Minibinder design against a glutathione S-transferase

Target, a glutathione S-transferase from a fabid plant (possibly one domain of it): MAKNDVKLLGAWPSTFVLRVRIALNVKSVEYEFLQETMEPKSELLLKSNPVHKKIPVLLHNDKPISESLIIVEYIDEAWASGPSILPSGPYERAVARFWAAYIDEKWFPAMKGIAAALVLLEDAFQKISKGKSFFGGDHIGYLDVALGGE

Starting minibinder, 92 residues: SEEAARVRAAVAAFREPRDELAAQGRTLELLSAREIMHERDPDGDPVSVVMALFRLSRDGRPLEFAIFAQYSPAKGITAFTIFSNPEFLANQ

The two are predicted to dock like this:
Amino acid sequence: MAKNDVKLLGAWPSTFVLRVRIALNVKSVEYEFLQETMEPKSELLLKSNPVHKKIPVLLHNDKPISESLIIVEYIDEAWASGPSILPSGPYERAVARFWAAYIDEKWFPAMKGIAAALVLLEDAFQKISKGKSFFGGDHIGYLDVALGGE
Amino acid sequence: SEEAARVRAAVAAFREPRDELAAQGRTLELLSAREIMHERDPDGDPVSVVMALFRLSRDGRPLEFAIFAQYSPAKGITAFTIFSNPEFLANQ
């Protein structure tokens, strides 16, 4: 019986690609890493993600999944028996998705530095804790902070 | 061990952000760290991904989380991501 064929189209040192690598590792999923040259983009990348033409792309049995956070959610669902990445409750999942989207939109395009990323996270968490009814919990769930380079 | 040395080197790279946070009145405390992946980058340089559990606090209200840091001796920390799902953290 053929095993699950998992390939990850990525570029080093992309933090969005790291999100996916961590998720696969958490689930103990074996995969082949395919290093992409961004100029020119490979034929496989253009075929696998013709809309945005960006990495990461996960190929699961030759079926492409794009967008790092969507890929992480896919991994969490496709390998459900492994350790959970997103919270199990529907409200908590919605909250986790909200914060992941907020960070991607507000943080990643403009910011560098681990300290600045952690200040943003702490400030958001403190607002949630003080307004406890908004999220109903002490934790934000899945969050991702991207930095390239040192 | 070699693994322990790689973990210590990766963790040491957090000294600068720790000091930067401290200047702002925030305490970043390392709780534990371990290597979860050891690979090579496209240049052939060894790369570790280290999971480090941290506590960040200001005014006595701590936030705990895991940072996954991609580190090589040649390039330092090249990427990181944060997982804060309490269910995941409790199993670490």

The site combined helical surfaces with a loop carrying target W12. The binder's first helix lay against target I114 and A115, while its four strands reached target W12, T15, L18, R21 and I22 in one region and L118, L121, E122 and F125 in another. All structures and outcomes here came from prediction rather than measurement, so real binding may differ. Each round applied swaps to the best binder so far, called the reference, and was compared with it.

Round 1. The swaps were Q to M at position 70, I to G at 77, T to F at 78 and S to V at 84. Predicted affinity fell sharply. M70 lay against target W12 and L18 but could not replace the glutamine's hydrogen bond to target R21. Backbone hydrogen bonds from binder 78 to target G149 and binder F80 to target T15 also disappeared, as did the serine's bond to target G141. The starting design remained the reference.

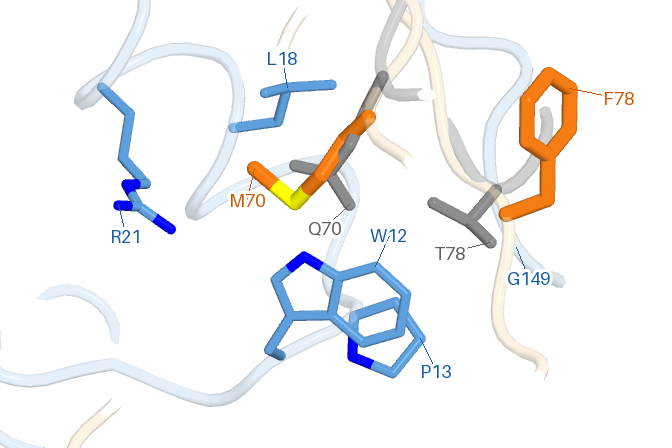
Q to M at 70 and T to F at 78 near target W12, L18, R21 and G149, with old side chains gray, new ones orange and target residues blue. Throughout, dashed lines are the polar contacts of just the one model drawn; the text counts only contacts that most of the models share.

Round 2. T to D at position 81 came with S to P at 84. The pair was predicted to be beneficial and became the reference. In the binder's fourth strand, T81 had only grazed the target, whereas D81 rested against target T15 and formed a salt bridge with target R19. The binder shifted, and loop residues 84 and 85 gave up their hydrogen bonds to the target backbone. The new charge pair plausibly outweighed those losses, although neither swap was tried alone.

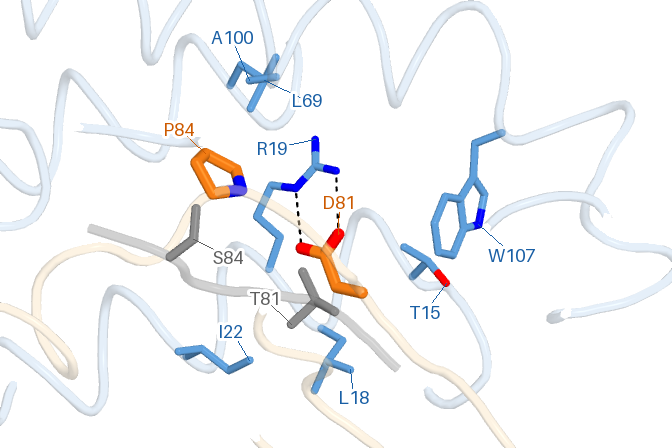
T to D at 81 and S to P at 84, with target T15, L18, R19 and I22.

Round 3. With F to Y at position 80 and P to D at 84, the design underperformed in silico. Y80 kept the backbone bond to target T15 and the contact with target I114. D84 added hydrogen bonds to target H139 and I140, where proline had no lasting contact, but binder D81 slipped off target T15. The extra hydrogen bonds did not add up to a better design, and both swaps were dropped.

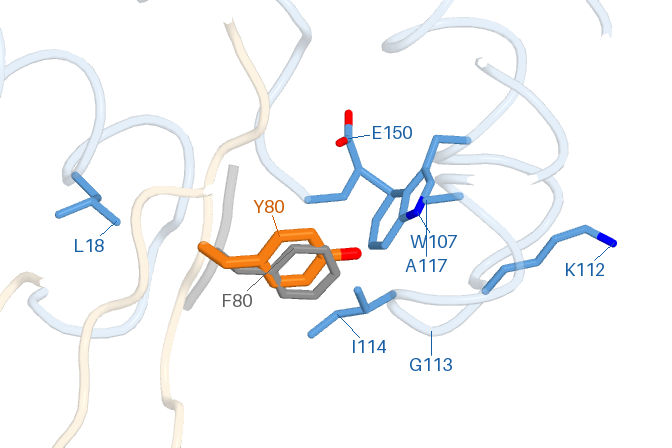
F to Y at 80, with target L18, W107, I114 and A117.

Round 4. Swapping L to D at position 21 and D to H at 41 was predicted to be strongly deleterious. H41 still met target W12, but D21, in the first helix, largely lost the leucine's contact with target A115. Binder P17, R26 and L28 also came away from target I114, V119 and L118, respectively. A carboxylate probably suited this nonpolar patch poorly. The reference stood.

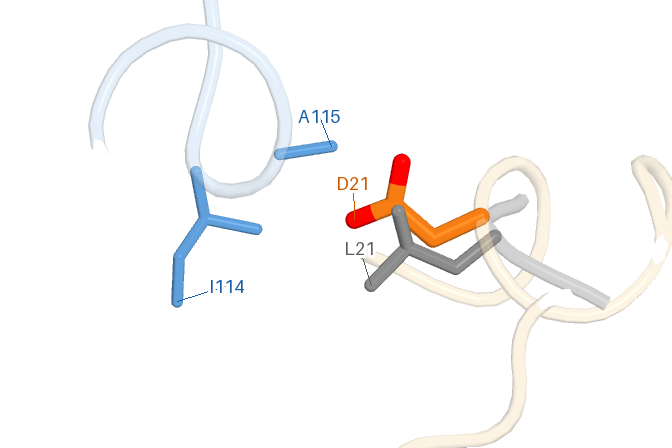
L to D at 21 beside target I114 and A115, with the old binder laid onto the new pose.

Round 5. M to I at position 51 and D to E at 81 lowered predicted affinity and were discarded. Neither residue at 51 engaged the target, and E81 kept both the contact with target T15 and the salt bridge to target R19. The longer side chain may have displaced the binder, which did move, but the contacts gave no clear explanation.

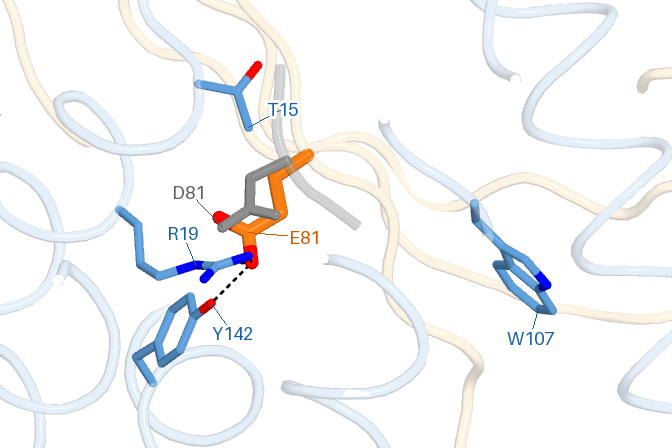
D to E at 81, with target T15 and R19.

Round 6. The swaps were I to L at position 36, M to P at 37, E to M at 39 and L to E at 56. They were predicted to be very harmful and were dropped. The variant could not be placed reliably on the target, so its contacts were unknown. The original first-strand residues had covered target W12, R21, I22 and N25, and binder L56 had met target L118 and E122. Proline may have disrupted the strand, and E56 may have repelled target E122.

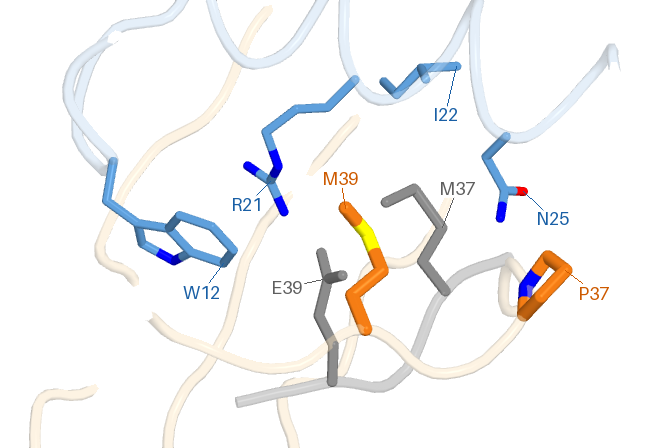
E to M at 39 and M to P at 37, laid onto the reference pose near target W12, R21, I22 and N25.

Round 7. D to G at position 41 and Q to A at 70 underperformed badly in silico. Binder D41 had rested against target W12, and Q70 had hydrogen-bonded to that residue's backbone and to target R21. Glycine lost its contact, and alanine only brushed the tryptophan. Binder V47 and V49 moved against it, apparently without making up the loss. Neither swap was kept.

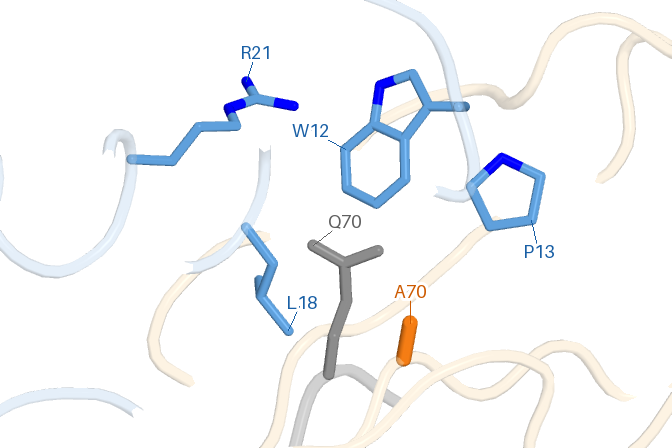
Q to A at 70, with target W12, L18 and R21.

Round 8. After F to Q at position 65 and A to Y at 79, predicted affinity dropped steeply. Q65 still reached target L118, though with a polar group against a leucine. Y79 extended the alanine's contact with target P13 to T15, while binder F80 and D81 lost their interactions with that threonine and Q70 lost its bond to target W12. The tyrosine may have wedged the strand away. The reference was unchanged.

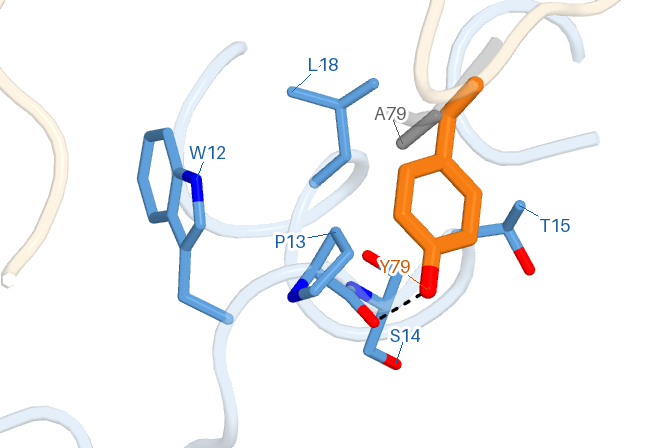
A to Y at 79, with target W12, P13 and T15.

Round 9. This round combined P to Q at position 42, L to R at 53, Q to M at 70 and D to N at 81. The set was predicted to be highly deleterious and was set aside. Uncharged N81 lost the salt bridge to target R19, and M70 lacked the hydrogen bonds to target W12 and R21. Q42 left target W12 to bond with target Q35, and R53 had no lasting contact. The lost polar anchors were the likeliest cause.

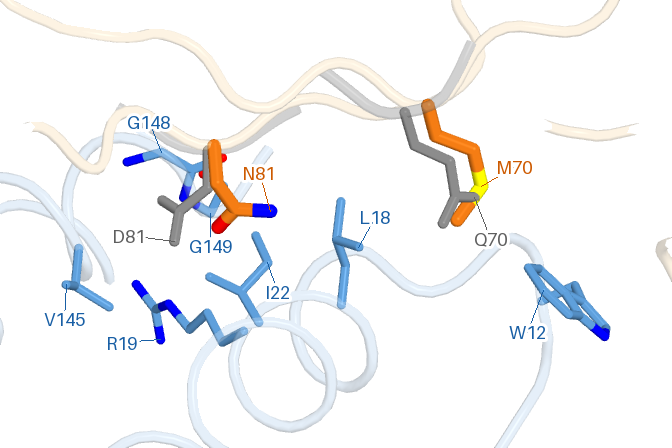
D to N at 81 and Q to M at 70, with target W12, L18, R19 and I22.

Round 10. M to E at position 51, Q to M at 70, P to L at 84 and E to D at 87 were together predicted to be harmful. Binder positions 51 and 87 stayed clear of the target. L84 gained nonpolar contact with target L121 and I140, but M70 again gave up the glutamine's hydrogen bonds, which may have mattered more. Nothing was carried forward.

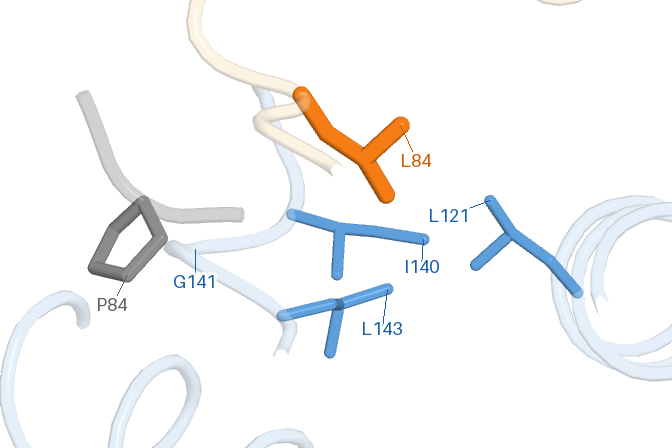
P to L at 84 near target L121 and I140, with the old binder laid onto the new pose.

Round 11. The swaps were A to W at position 33, M to I at 51, A to M at 66 and D to F at 81. Predicted affinity fell a long way. F81 lay across target T15, L18, R19 and I22 but could form no salt bridge. The binder adopted a different pose, with W33 against target A124 and I128 and I51 against target I140. The added bulk may have been incompatible with the earlier fit, and the reference stayed.

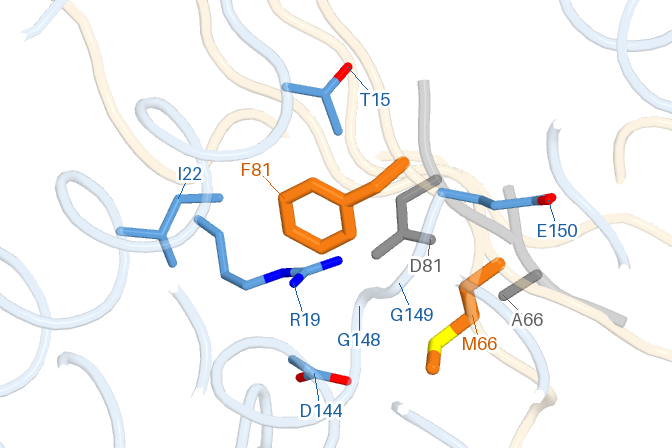
D to F at 81 and A to M at 66 near target T15, R19 and I22, with the old binder laid onto the new pose.

Round 12. With E to D at position 39, P to G at 42, L to R at 53 and L to Q at 89, the design outperformed the reference in silico and replaced it. D39 stayed against target W12 but lost the salt bridge to target R21. G42 only skimmed the tryptophan, which binder V47 now met, and neither R53 nor Q89 held on to the target. Smaller residues may have let the binder settle around target W12, but the contacts did not clearly explain the gain.

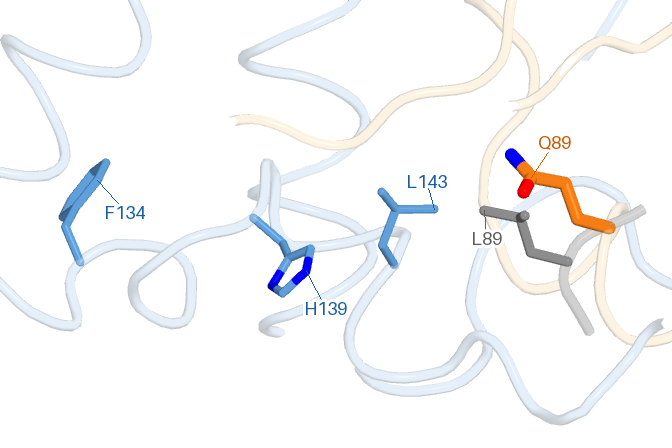
L to Q at 89, with target F134, H139 and L143.

Round 13. D to I at position 81 and A to F at 90 were predicted to be deleterious. I81 traded the salt bridge for nonpolar contact around target L18, R19 and L147, while F90 newly reached target I22, N25 and V26. Binder F80 lost target M111, and binder I82 lost target W107 and L121. The new hydrophobic contacts apparently did not compensate, and the pair was dropped.

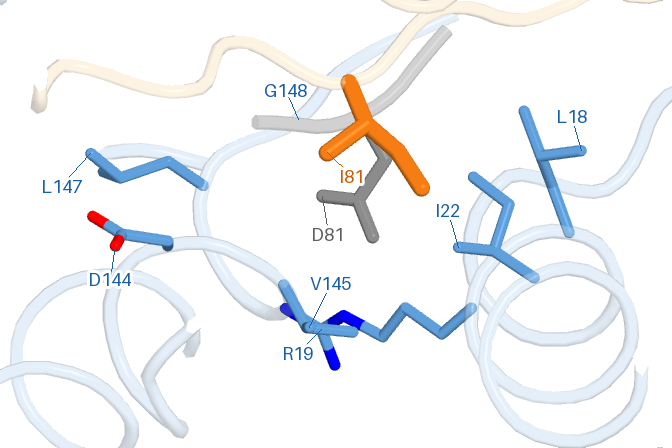
D to I at 81, with target L18, R19, L147 and G148.

Round 14. Swapping L to H at position 56 and F to M at 80 reduced predicted affinity. H56 kept touching target E122 but lost target L118. M80 retained the backbone bond to target T15 and the contact with I114, yet no longer reached target W107 or M111 as the ring had. Both swaps thinned the hydrophobic contact, a likely reason for the decline. The reference held.

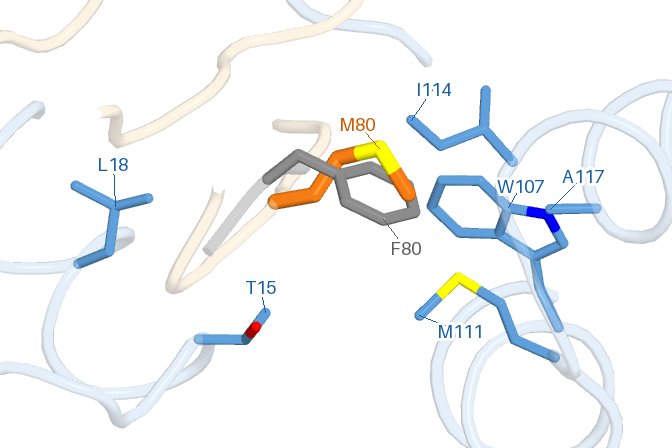
F to M at 80, with target T15, W107, M111 and I114.

Round 15. The swaps were R to L at position 26, D to P at 41, L to A at 56 and F to Q at 80. The variant underperformed severely in silico. P41 still met target W12, but L26 lost the salt bridge to target E122, and A56 fell short of target L118. Q80 kept only its contact with target I114, and neighboring binder D81 parted from target T15 and R19. The losses were too widespread to assign to one swap, and none was kept.

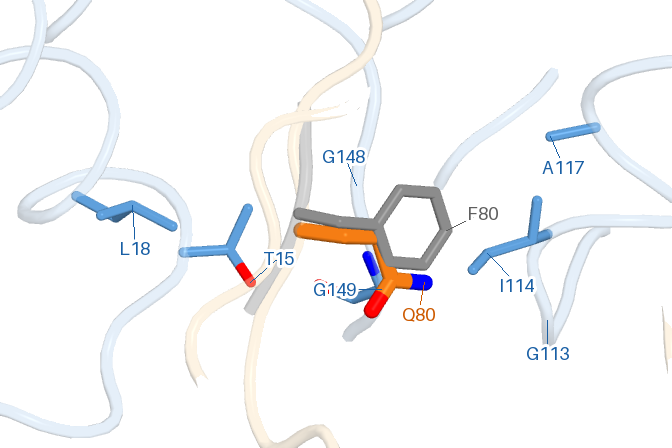
F to Q at 80, with target T15, L18 and I114.

Round 16. P to S at position 62, L to F at 63, T to I at 78 and P to L at 86 were predicted to be about neutral. F63 stayed against target L121 and F125, exchanging target I140 for E122, and I78 settled against target P13. L86 moved from target Y142 and L143 to W99 and F125, while S62 lost a marginal contact. These exchanges seemed to balance, and the reference was retained.

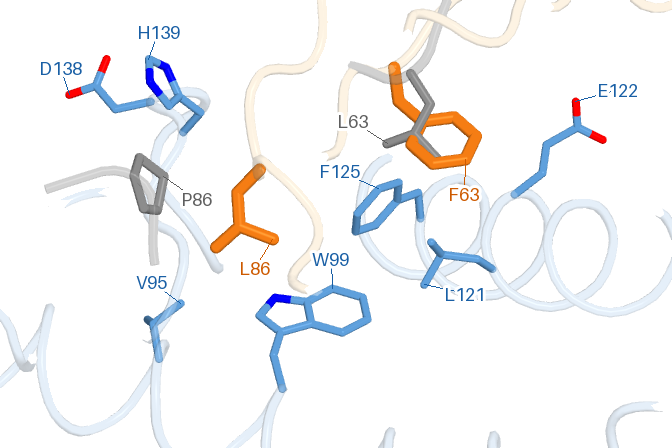
P to L at 86 and L to F at 63 near target W99, L121 and F125, with the old binder laid onto the new pose.

Round 17. With E to D at position 64, D to A at 81, F to L at 83 and Q to L at 89, predicted affinity fell. A81 touched target L18 but lost the salt bridge. Binder F83 had nestled among target R19, L69, A100 and Y142, whereas the smaller leucine made only glancing contacts. D64 lost target H139, and L89 stayed clear of the target. The losses at 81 and 83 probably contributed, and the swaps were discarded.

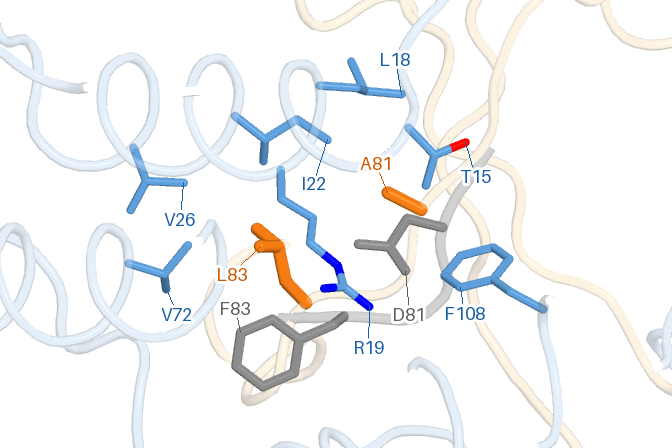
F to L at 83 and D to A at 81, with target T15, L18, R19 and I22.

The best design overall came from round 12: SEEAARVRAAVAAFREPRDELAAQGRTLELLSAREIMHDRDGDGDPVSVVMARFRLSRDGRPLEFAIFAQYSPAKGITAFDIFPNPEFQANQ

It carried T to D at 81 and S to P at 84, followed by E to D at 39, P to G at 42, L to R at 53 and L to Q at 89. It far outperformed the starting design in silico, and its interface was predicted with confidence.

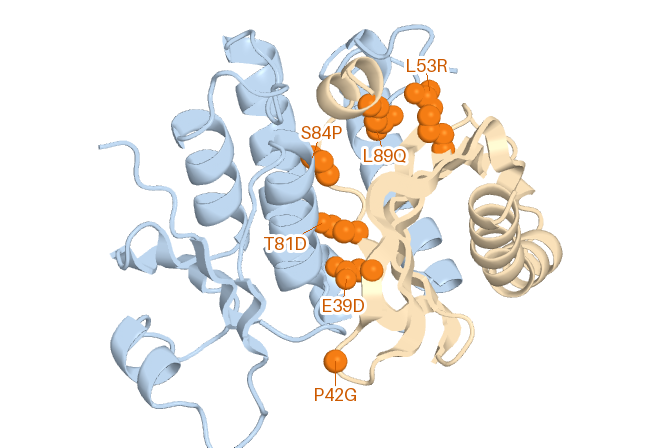
The final complex, with the target pale blue, the binder pale orange and side chains that differ from the start as orange spheres.

Because swaps always came in groups, preferences at single positions remained inferences. The predictions favored a short acidic side chain at binder position 81, paired with target R19. Every variant that replaced this aspartate underperformed, even with glutamate. They also favored glutamine at binder 70, hydrogen-bonded to target R21 and the W12 backbone, with binder D39, D41 and V47 around that tryptophan. Binder R26 supplied a salt bridge to target E122, whereas the bridge from binder 39 to target R21 appeared dispensable.

Elsewhere the predictions favored well-fitted hydrophobic side chains: binder F80 against target W107, M111 and I114, binder F83 near target L69 and Y142, binder L21 on target A115, and binder L56 and F65 on target L118. Binder 63 tolerated leucine or phenylalanine. The predictions argued against polar or smaller replacements at these hydrophobic positions, bulk at binder 79, proline within the first strand, and added contacts that came at the expense of the anchors at 70 and 81.